# Changing a nanobody against a ribosomal RNA methylase

The target is the ribosomal RNA adenine methylase transferase N-terminal domain-containing protein of a Marinimicrobia bacterium.

Target sequence: MIFWLIEQLDFWSDAYIMMQREVAERLIADVGTKQYGRISVVTSVYLKKKICLNIPPEVFYPKPKVRSSLVKFTKRTKSIVRDAEFVKFNNLVRTAFSMRRKMIKNTLAGYDFSSEVKNSIDFTRRPETISPKEFAFLTKSIL

Starting nanobody, numbered sequentially: EVQLVESGGGVVQPGGSLRLSCVASRITLSDTILAWYRQTPGNQRDWLATIYDQNKNSYADSVKGRFTVSRDNAKNTVYLQMNSLRPEDTALYYCRDLLYFYWGQGTLVTVSS

The two are predicted to dock like this:
């Protein structure tokens, strides 16, 4: 659903989506937090995201086993990742988070990067500390 | 599209200080990553420092401890404070946008007695 919204940016202005609370928390997670991951990074370059409402399970019949949240999405006016770069960006971020507790020098070892990014970003950092802008910079710097 | 304008270059004596500015337009600082480079005649441009959000700036070993970067989001400007300048710091200094790969025009710093 969320990646489909990113693919269809020209066809909507605001979206309100109900989802599991745990998923919503990952979506809105800031860099450096426990919930921060691939979905946090990839969606942040295209979308603004906010939890509007935590929905009590009692409003549903039958009652669900998990709590729900309503998330508002709005499009960013500009994305730091162009459409042509999306597949590379998504794959790089997925690879970086494949082993969350490992340094990106290890998880991204299969990539060749420009010396410029190697000077500017400390590759001994773990992916949970890498901002979406830094992941965009890494993507744009693949040789 | 993105425009970067450096200023503040000039002639200083060894041991002196100078503060360079880079004003960005058609992009906000929060939407990019800016860096400082310098170039001496006949050489490639050398990376000096990268300005990140939230005080996670990084520096080349050759300038660590002498140069500091800072930003003013309200003025859409980044700064390079250069202290304890040496003759080998004489160069053309550039601001660069690392996400869209734009360069500024450069500002000349001459360290000479």
């Amino acid at each position: 659903m969320i990646f489909w919204l990113i693919e269809q940016l020209d066809f909507w202005s605001d979206a309100y989506i109900m989802m599991q609370r745990e998923v919503a928390e990952r979506l809105i997670a800031d860099v450096g937090t426990k919930q921060y991951g691939r979905i946090s990074v990839v969606t942040s370059v295209y979308l603004k995201k906010k939890i509007c409402l935590n929905i009590p399970p009692e409003v549903f019949y039958p009652k669900p086993k998990v709590r729900s949240s309503l998330v508002k999405f709005t499009k960013r006016t500009k994305s730091i990742v162009r459409d042509a770069e999306f597949v590379k960006f998504n794959n790089l971020v997925r690879t970086a988070f494949s082993m969350r507790r490992k340094m990106i020098k290890n998880t991204l070892a299969g990539y060749d990067f420009s010396s410029e990014v190697k000077n500017s970003i400390d590759f001994t950092r773990r992916p949970e500390t890498i901002s979406p802008k830094e992941f965009a910079f890494l993507t744009k710097s693949i040789l | 599209e993105v425009q970067l304008v450096e200023s503040g270059g000039g002639v200083v004596q060894p041991g002196g200080s100078l503060r360079l500015s880079c004003v960005a337009s058609r992009i906000t600082l929060s939407d990019t990553i800016l860096a400082w480079y310098r170039q001496t005649p006949g050489n490639q441009r050398d990376w000096l420092a990268t300005i990140y959000d939230q005080n996670k700036n990084s520096y080349a070993d050759s300038v660590k401890g002498r140069f500091t970067v800072s930003r003013d989001n309200a003025k859409n400007t980044v700064y390079l404070q250069m202290n304890s300048l040496r003759p080998e710091d004489t160069a053309l200094y550039y601001c660069r946008d690392l996400l869209y790969f734009y360069w500024g025009q450069g500002t000349l710093v001459t360290v000479s007695s």

All structures and shifts in binding described here are predictions, not measurements.

## Q54->S and S58->N

What follows from swapping two polar residues in the binder's CDR2?

Result: The mutant is predicted to bind better and becomes the parent, the design to beat. S58 hydrogen-bonds to the backbone of target S120, while the longer N58 also reaches that of N119, a plausible source of the gain. Position 54 has no stable contact before or after.

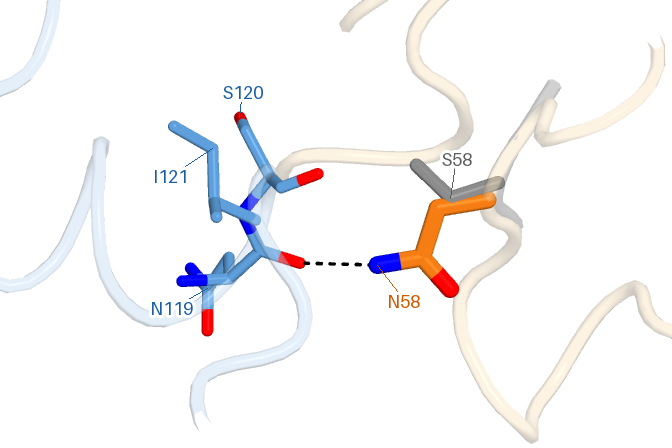
S58->N beside target N119 and S120, with the old side chain gray, the new one orange and target residues blue. Here and below, any dashes link polar atoms that lie close in one sampled model; the text goes by what most predictions agree on, which may be fewer bonds.

## S30->G and L99->Q

How does the parent take glycine in CDR1 and glutamine in CDR3?

Result: The pair is predicted to be strongly deleterious, and the mutant cannot be placed reliably. In the parent, S30 makes a backbone hydrogen bond to target K133, and L99 rests against target I80, A136, F137 and K140. Glutamine may suit that largely nonpolar patch poorly, or glycine may loosen CDR1.

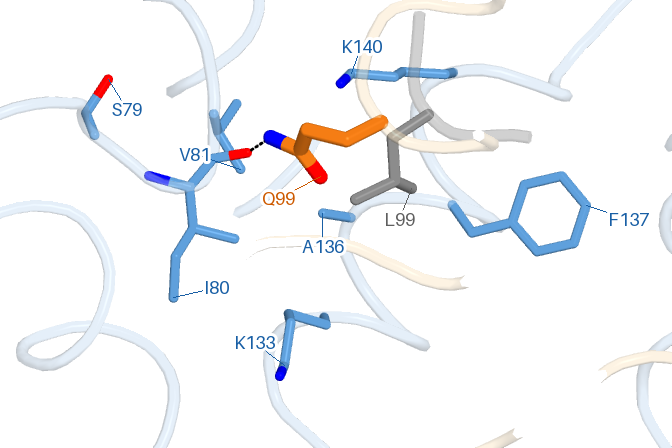
L99->Q with target I80, A136, F137 and K140.

## Y52->T, K56->S and Y100->E

What if CDR2 gets smaller side chains and CDR3 an acid?

Result: Predicted binding improves, and this is the new parent. T52 trades tyrosine's bond to the target S120 backbone for one to E134. S56 hydrogen-bonds to target R125, where K56 puts like charges together. E100 forms salt bridges with target K78 and R82, whereas tyrosine only grazes that region. Any of these could help.

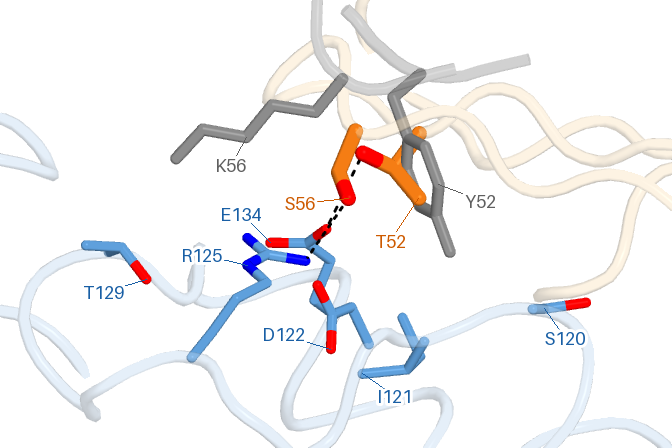
Y52->T and K56->S near target S120, R125 and E134.

## I33->K, S54->K and L98->V

Can the binder accommodate two lysines and a shorter CDR3 side chain?

Result: It is predicted to bind much worse, with no dependable placement. The parent's I33 and L98 both touch target F137, and its S54 now hydrogen-bonds to target R125 and E134. The changes may erode nonpolar packing and bring positive charge too near R125.

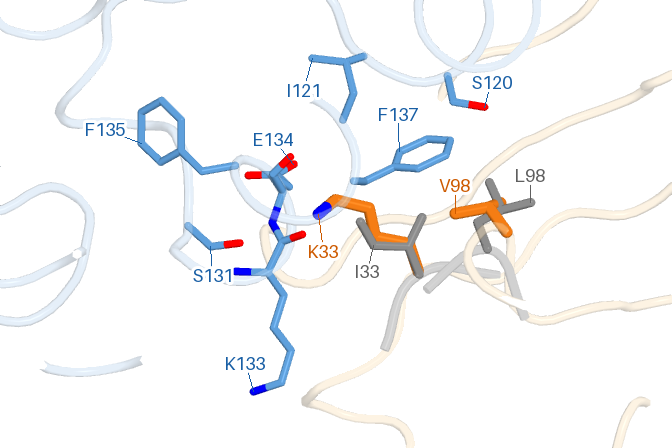
I33->K and L98->V overlaid on the parent's pose, near target E134 and F137.

## T50->L and E100->W

What happens when two polar side chains turn hydrophobic?

Result: The changes are predicted to be neutral, so the parent stays. L50 loses threonine's hydrogen bond to target S120. W100 replaces salt bridges with packing against target K78, I80 and R82. Both sites may be tolerant, or a gain may offset a loss.

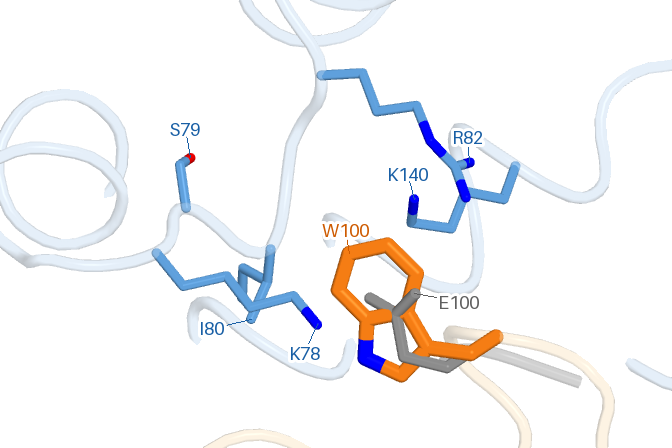
E100->W beside target K78, I80 and R82.

## D53->P and S56->R

How do proline and arginine fare in CDR2?

Result: The mutant is predicted to bind far worse. D53's hydrogen bond to target S131 disappears, and R56 pairs with target D122 where serine bonds to R125. The binder shifts, pulling I33 off target E134 and F137, so the new salt bridge may come at the expense of the original fit.

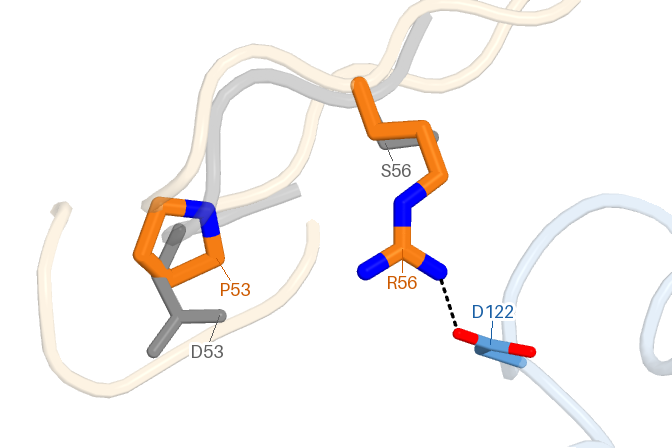
S56->R and D53->P near target D122, with the old binder overlaid on the new pose.

## I33->H and N58->Q

What about histidine in CDR1 and a longer amide in CDR2?

Result: Together they are predicted to be highly deleterious. H33 hydrogen-bonds to target E134 but lacks isoleucine's contact with F137. Q58 lies against target D122, giving up the backbone bonds to N119 and S120. Either loss could matter.

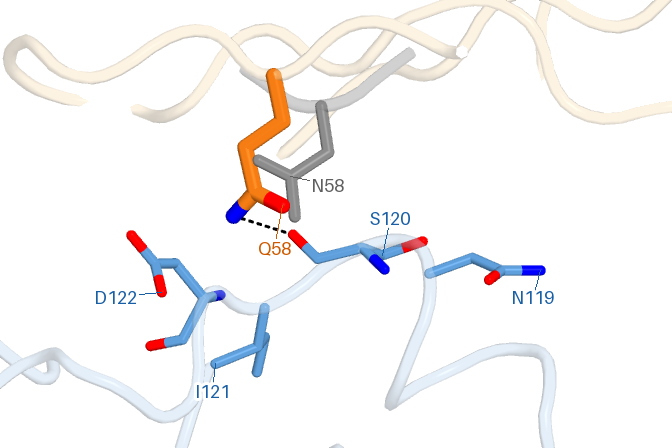
N58->Q near target N119, S120 and D122.

## I33->Y and R96->V

What comes of an aromatic in CDR1 and one less charge in CDR3?

Result: Predicted binding falls sharply. Y33 still touches target E134 and F137, but V96 cannot replace arginine's salt bridge to target E116. The binder moves and T52 leaves E134, perhaps through tyrosine's bulk or the missing charge.

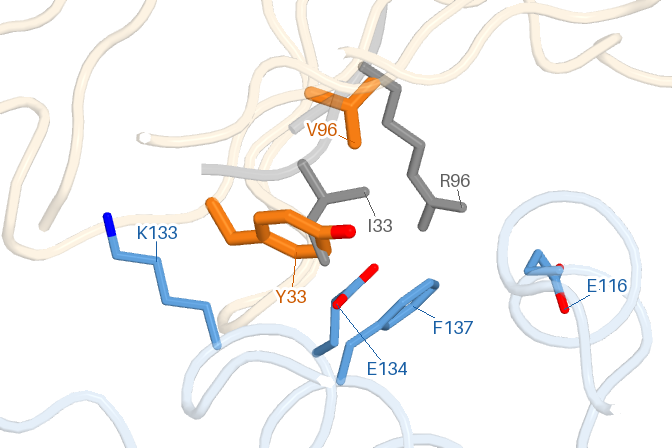
I33->Y and R96->V with target E116, K133, E134 and F137.

## T52->S and E100->D

Does trimming a carbon from each side chain matter?

Result: The mutant is predicted to bind worse. S52 keeps the hydrogen bond to target E134 but no longer packs against it. D100 pairs with target K78 but not R82. Shorter reach may explain both losses.

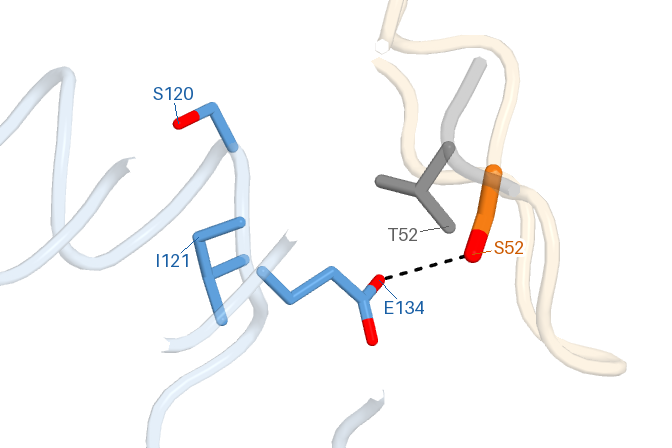
T52->S near target S120 and E134.

## L34->M and N57->L

What do methionine in CDR1 and leucine in CDR2 bring?

Result: The pair is predicted to be beneficial and is carried forward in a new parent. Neither position contacts the target consistently, before or after. Binder D31 gains a backbone hydrogen bond to target K133, while N58 loses its bond to S120. These contacts do not clearly explain the gain.

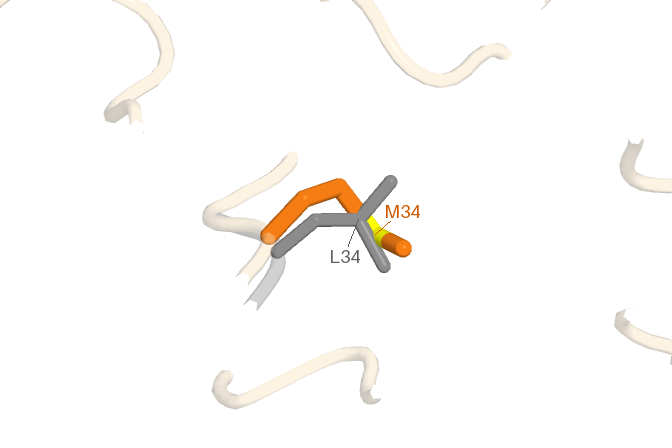
L34->M, with no target residue close enough to draw.

## T52->S and E100->D, revisited

How does this pair behave in the new parent?

Result: Again it is predicted to be deleterious. D100 preserves the salt bridge to target K78, but S52 loses the hydrogen bond to target E134. Binder T50 also lets go of target S120, suggesting that threonine at 52 helps seat CDR2.

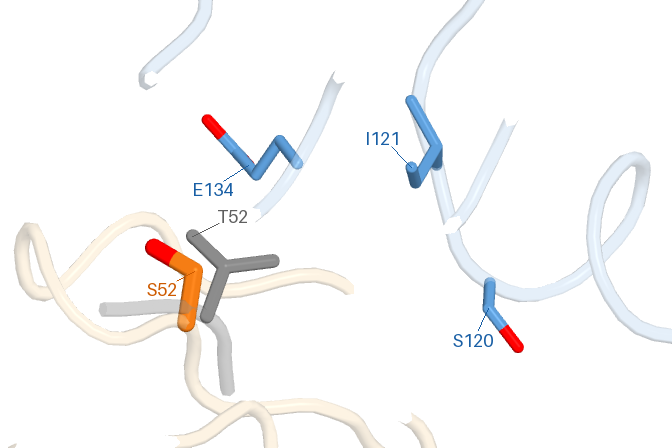
T52->S in the new parent, near target S120 and E134.

## D53->L, S56->T and F101->I

Do branched side chains suit these CDR2 and CDR3 positions?

Result: The mutant is predicted to bind much worse, and its position is uncertain. Leucine cannot reproduce D53's hydrogen bond to target S131. The changes may also disturb S56's bond to target R125 and F101's packing on target K140.

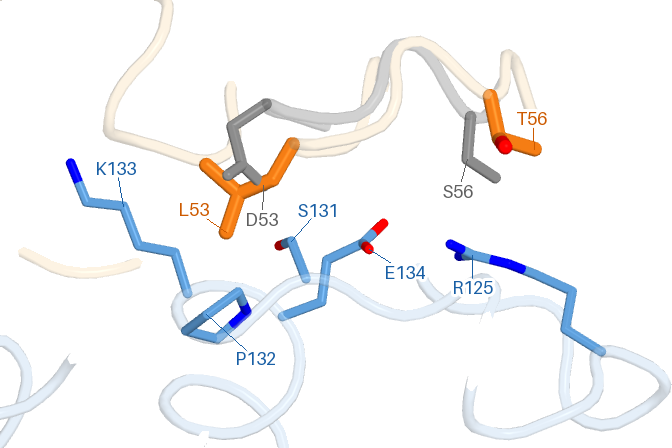
D53->L and S56->T overlaid on the parent's pose, near target R125, S131 and E134.

## T52->K, S56->K and F101->W

What if CDR2 gains lysines and CDR3 a larger ring?

Result: The set is predicted to be severely deleterious, leaving no trustworthy arrangement of the complex. Long cations replace the small hydroxyls that bond to target E134 and R125, plausibly causing crowding and repulsion from R125. Tryptophan's effect beside target K140 cannot be separated out.

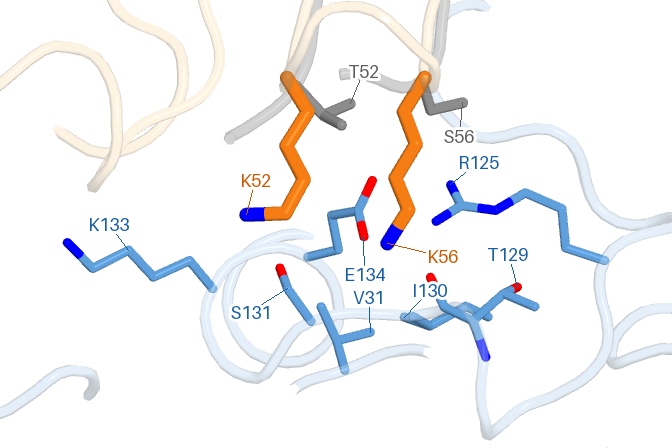
T52->K and S56->K overlaid on the parent's pose, near target R125 and E134.

## D31->R and D53->S

How does the binder respond to replacing aspartates in CDR1 and CDR2?

Result: It is predicted to bind far worse. The bonds from D31's backbone to target K133 and from D53 to target S131 vanish as the binder shifts. D53 sits near the like-charged target E134, but any relief from removing it appears outweighed.

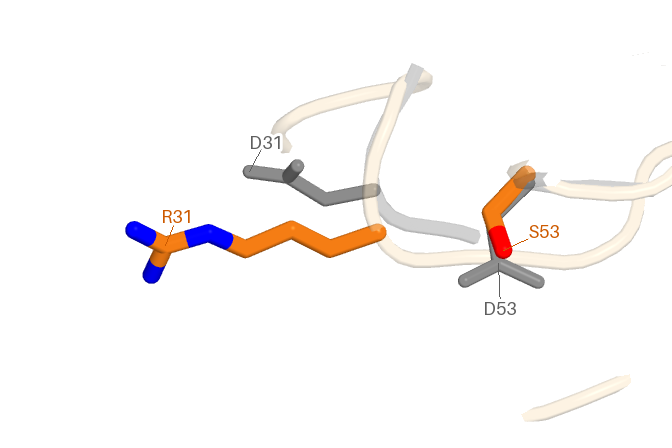
D53->S and D31->R, with the old binder overlaid on the new pose and no target residue close enough to draw.

## S56->D and R96->N

What does a more negative binder do?

Result: The changes are predicted to be deleterious. D56 gains a salt bridge to target R125, but also approaches the acidic D122 and E134. N96 loses the link to target E116. That loss, or repulsion around D56, may outweigh the new pairing.

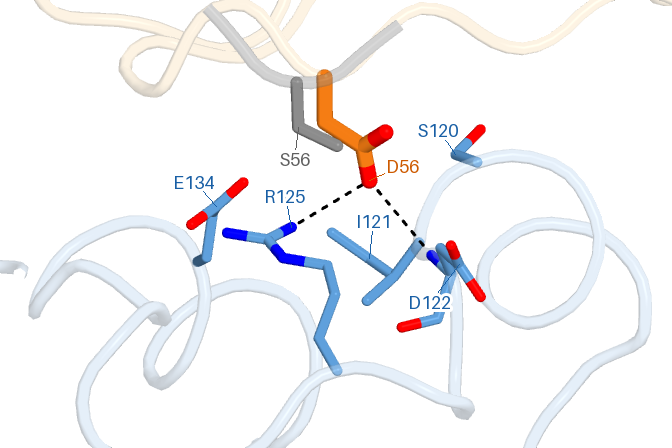
S56->D among target D122, R125 and E134.

## D31->S, D53->G and R96->K

What if both aspartates shrink and arginine becomes lysine?

Result: Predicted binding is much worse. K96 retains the salt bridge to target E116, but S31 and G53 lose hold of target K133 and S131. The binder shifts, drawing I33 and T52 from their partners. This echoes D31->R with D53->S and points toward the aspartates.

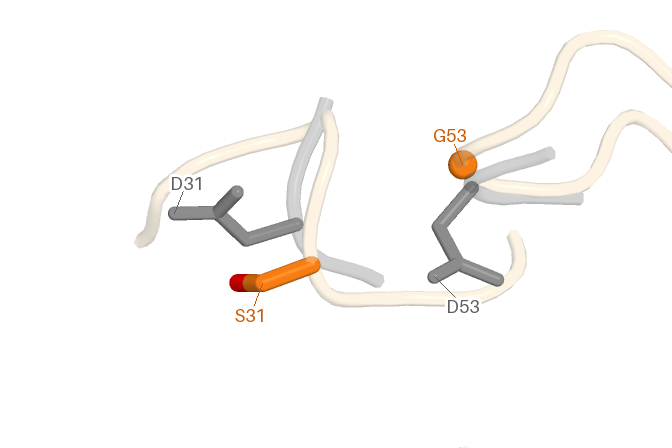
D53->G and D31->S, with the old binder overlaid on the new pose and no target residue close enough to draw.

## T52->S and N58->T

How does serine at 52 fare alongside threonine at 58?

Result: The mutant is predicted to bind worse. S52 keeps its contacts with target E134, and T58 adds hydrogen bonds to the backbone of target N119 and S120. The contacts do not account for the decline, though every mutant carrying T52->S fares worse.

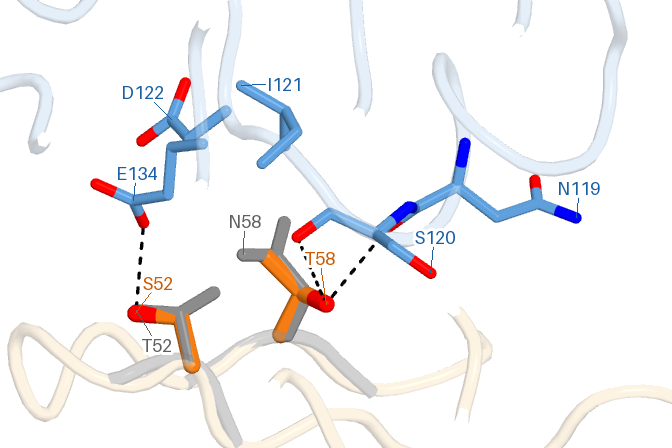
N58->T and T52->S near target N119, S120 and E134.

## D31->Q and L99->V

What about an amide in CDR1 and valine in CDR3?

Result: This pair is predicted to be deleterious. Q31 preserves the backbone bond to target K133. V99 makes a backbone bond to target K140 but loses leucine's packing across K133, A136, F137 and K140, the likelier cause.

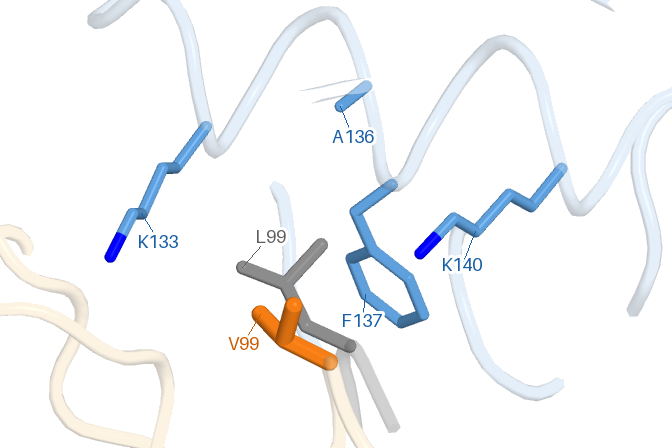
L99->V beside target K133, A136, F137 and K140.

## What the target wants from a binder

The best design carries L34->M, Y52->T, Q54->S, K56->S, N57->L, S58->N and Y100->E. It is predicted to bind far better than the starting nanobody, with a confidently modelled interface.

Final sequence: EVQLVESGGGVVQPGGSLRLSCVASRITLSDTIMAWYRQTPGNQRDWLATITDSNSLNYADSVKGRFTVSRDNAKNTVYLQMNSLRPEDTALYYCRDLLEFYWGQGTLVTVSS

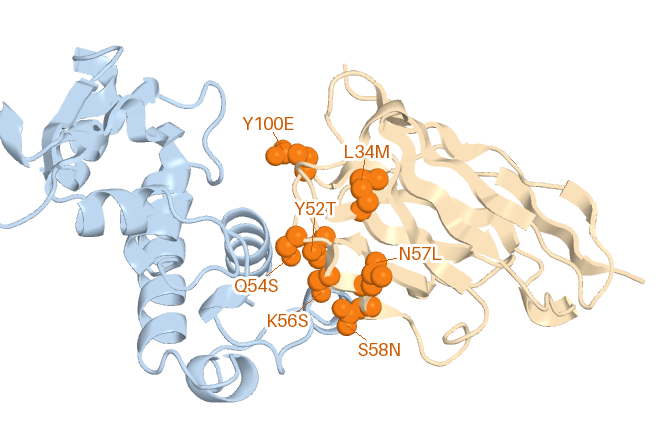
The final complex, with the target pale blue, the binder pale orange and changed side chains as orange spheres.

Because no change is tested alone, preferences at single positions are inferences. The predictions favor hydrophobic side chains on the target helix spanning K133 to K140: binder I33, L98 and L99 against F137, and F101 against K140.

Around target R125, S131 and E134, they favor compact polar residues: binder T52, D53, S54 and S56. Binder T50 and N58 meet target S120, and D31's backbone holds target K133. A positive charge at binder 96 complements target E116, while binder E100 pairs with target K78, although tryptophan there seems tolerable.

The predictions argue against lysine or arginine at binder 52, 54 or 56, replacing I33 or D53, shortening T52 or L99, and removing the charge at 96. An added salt bridge or hydrogen bond does not by itself ensure better predicted binding.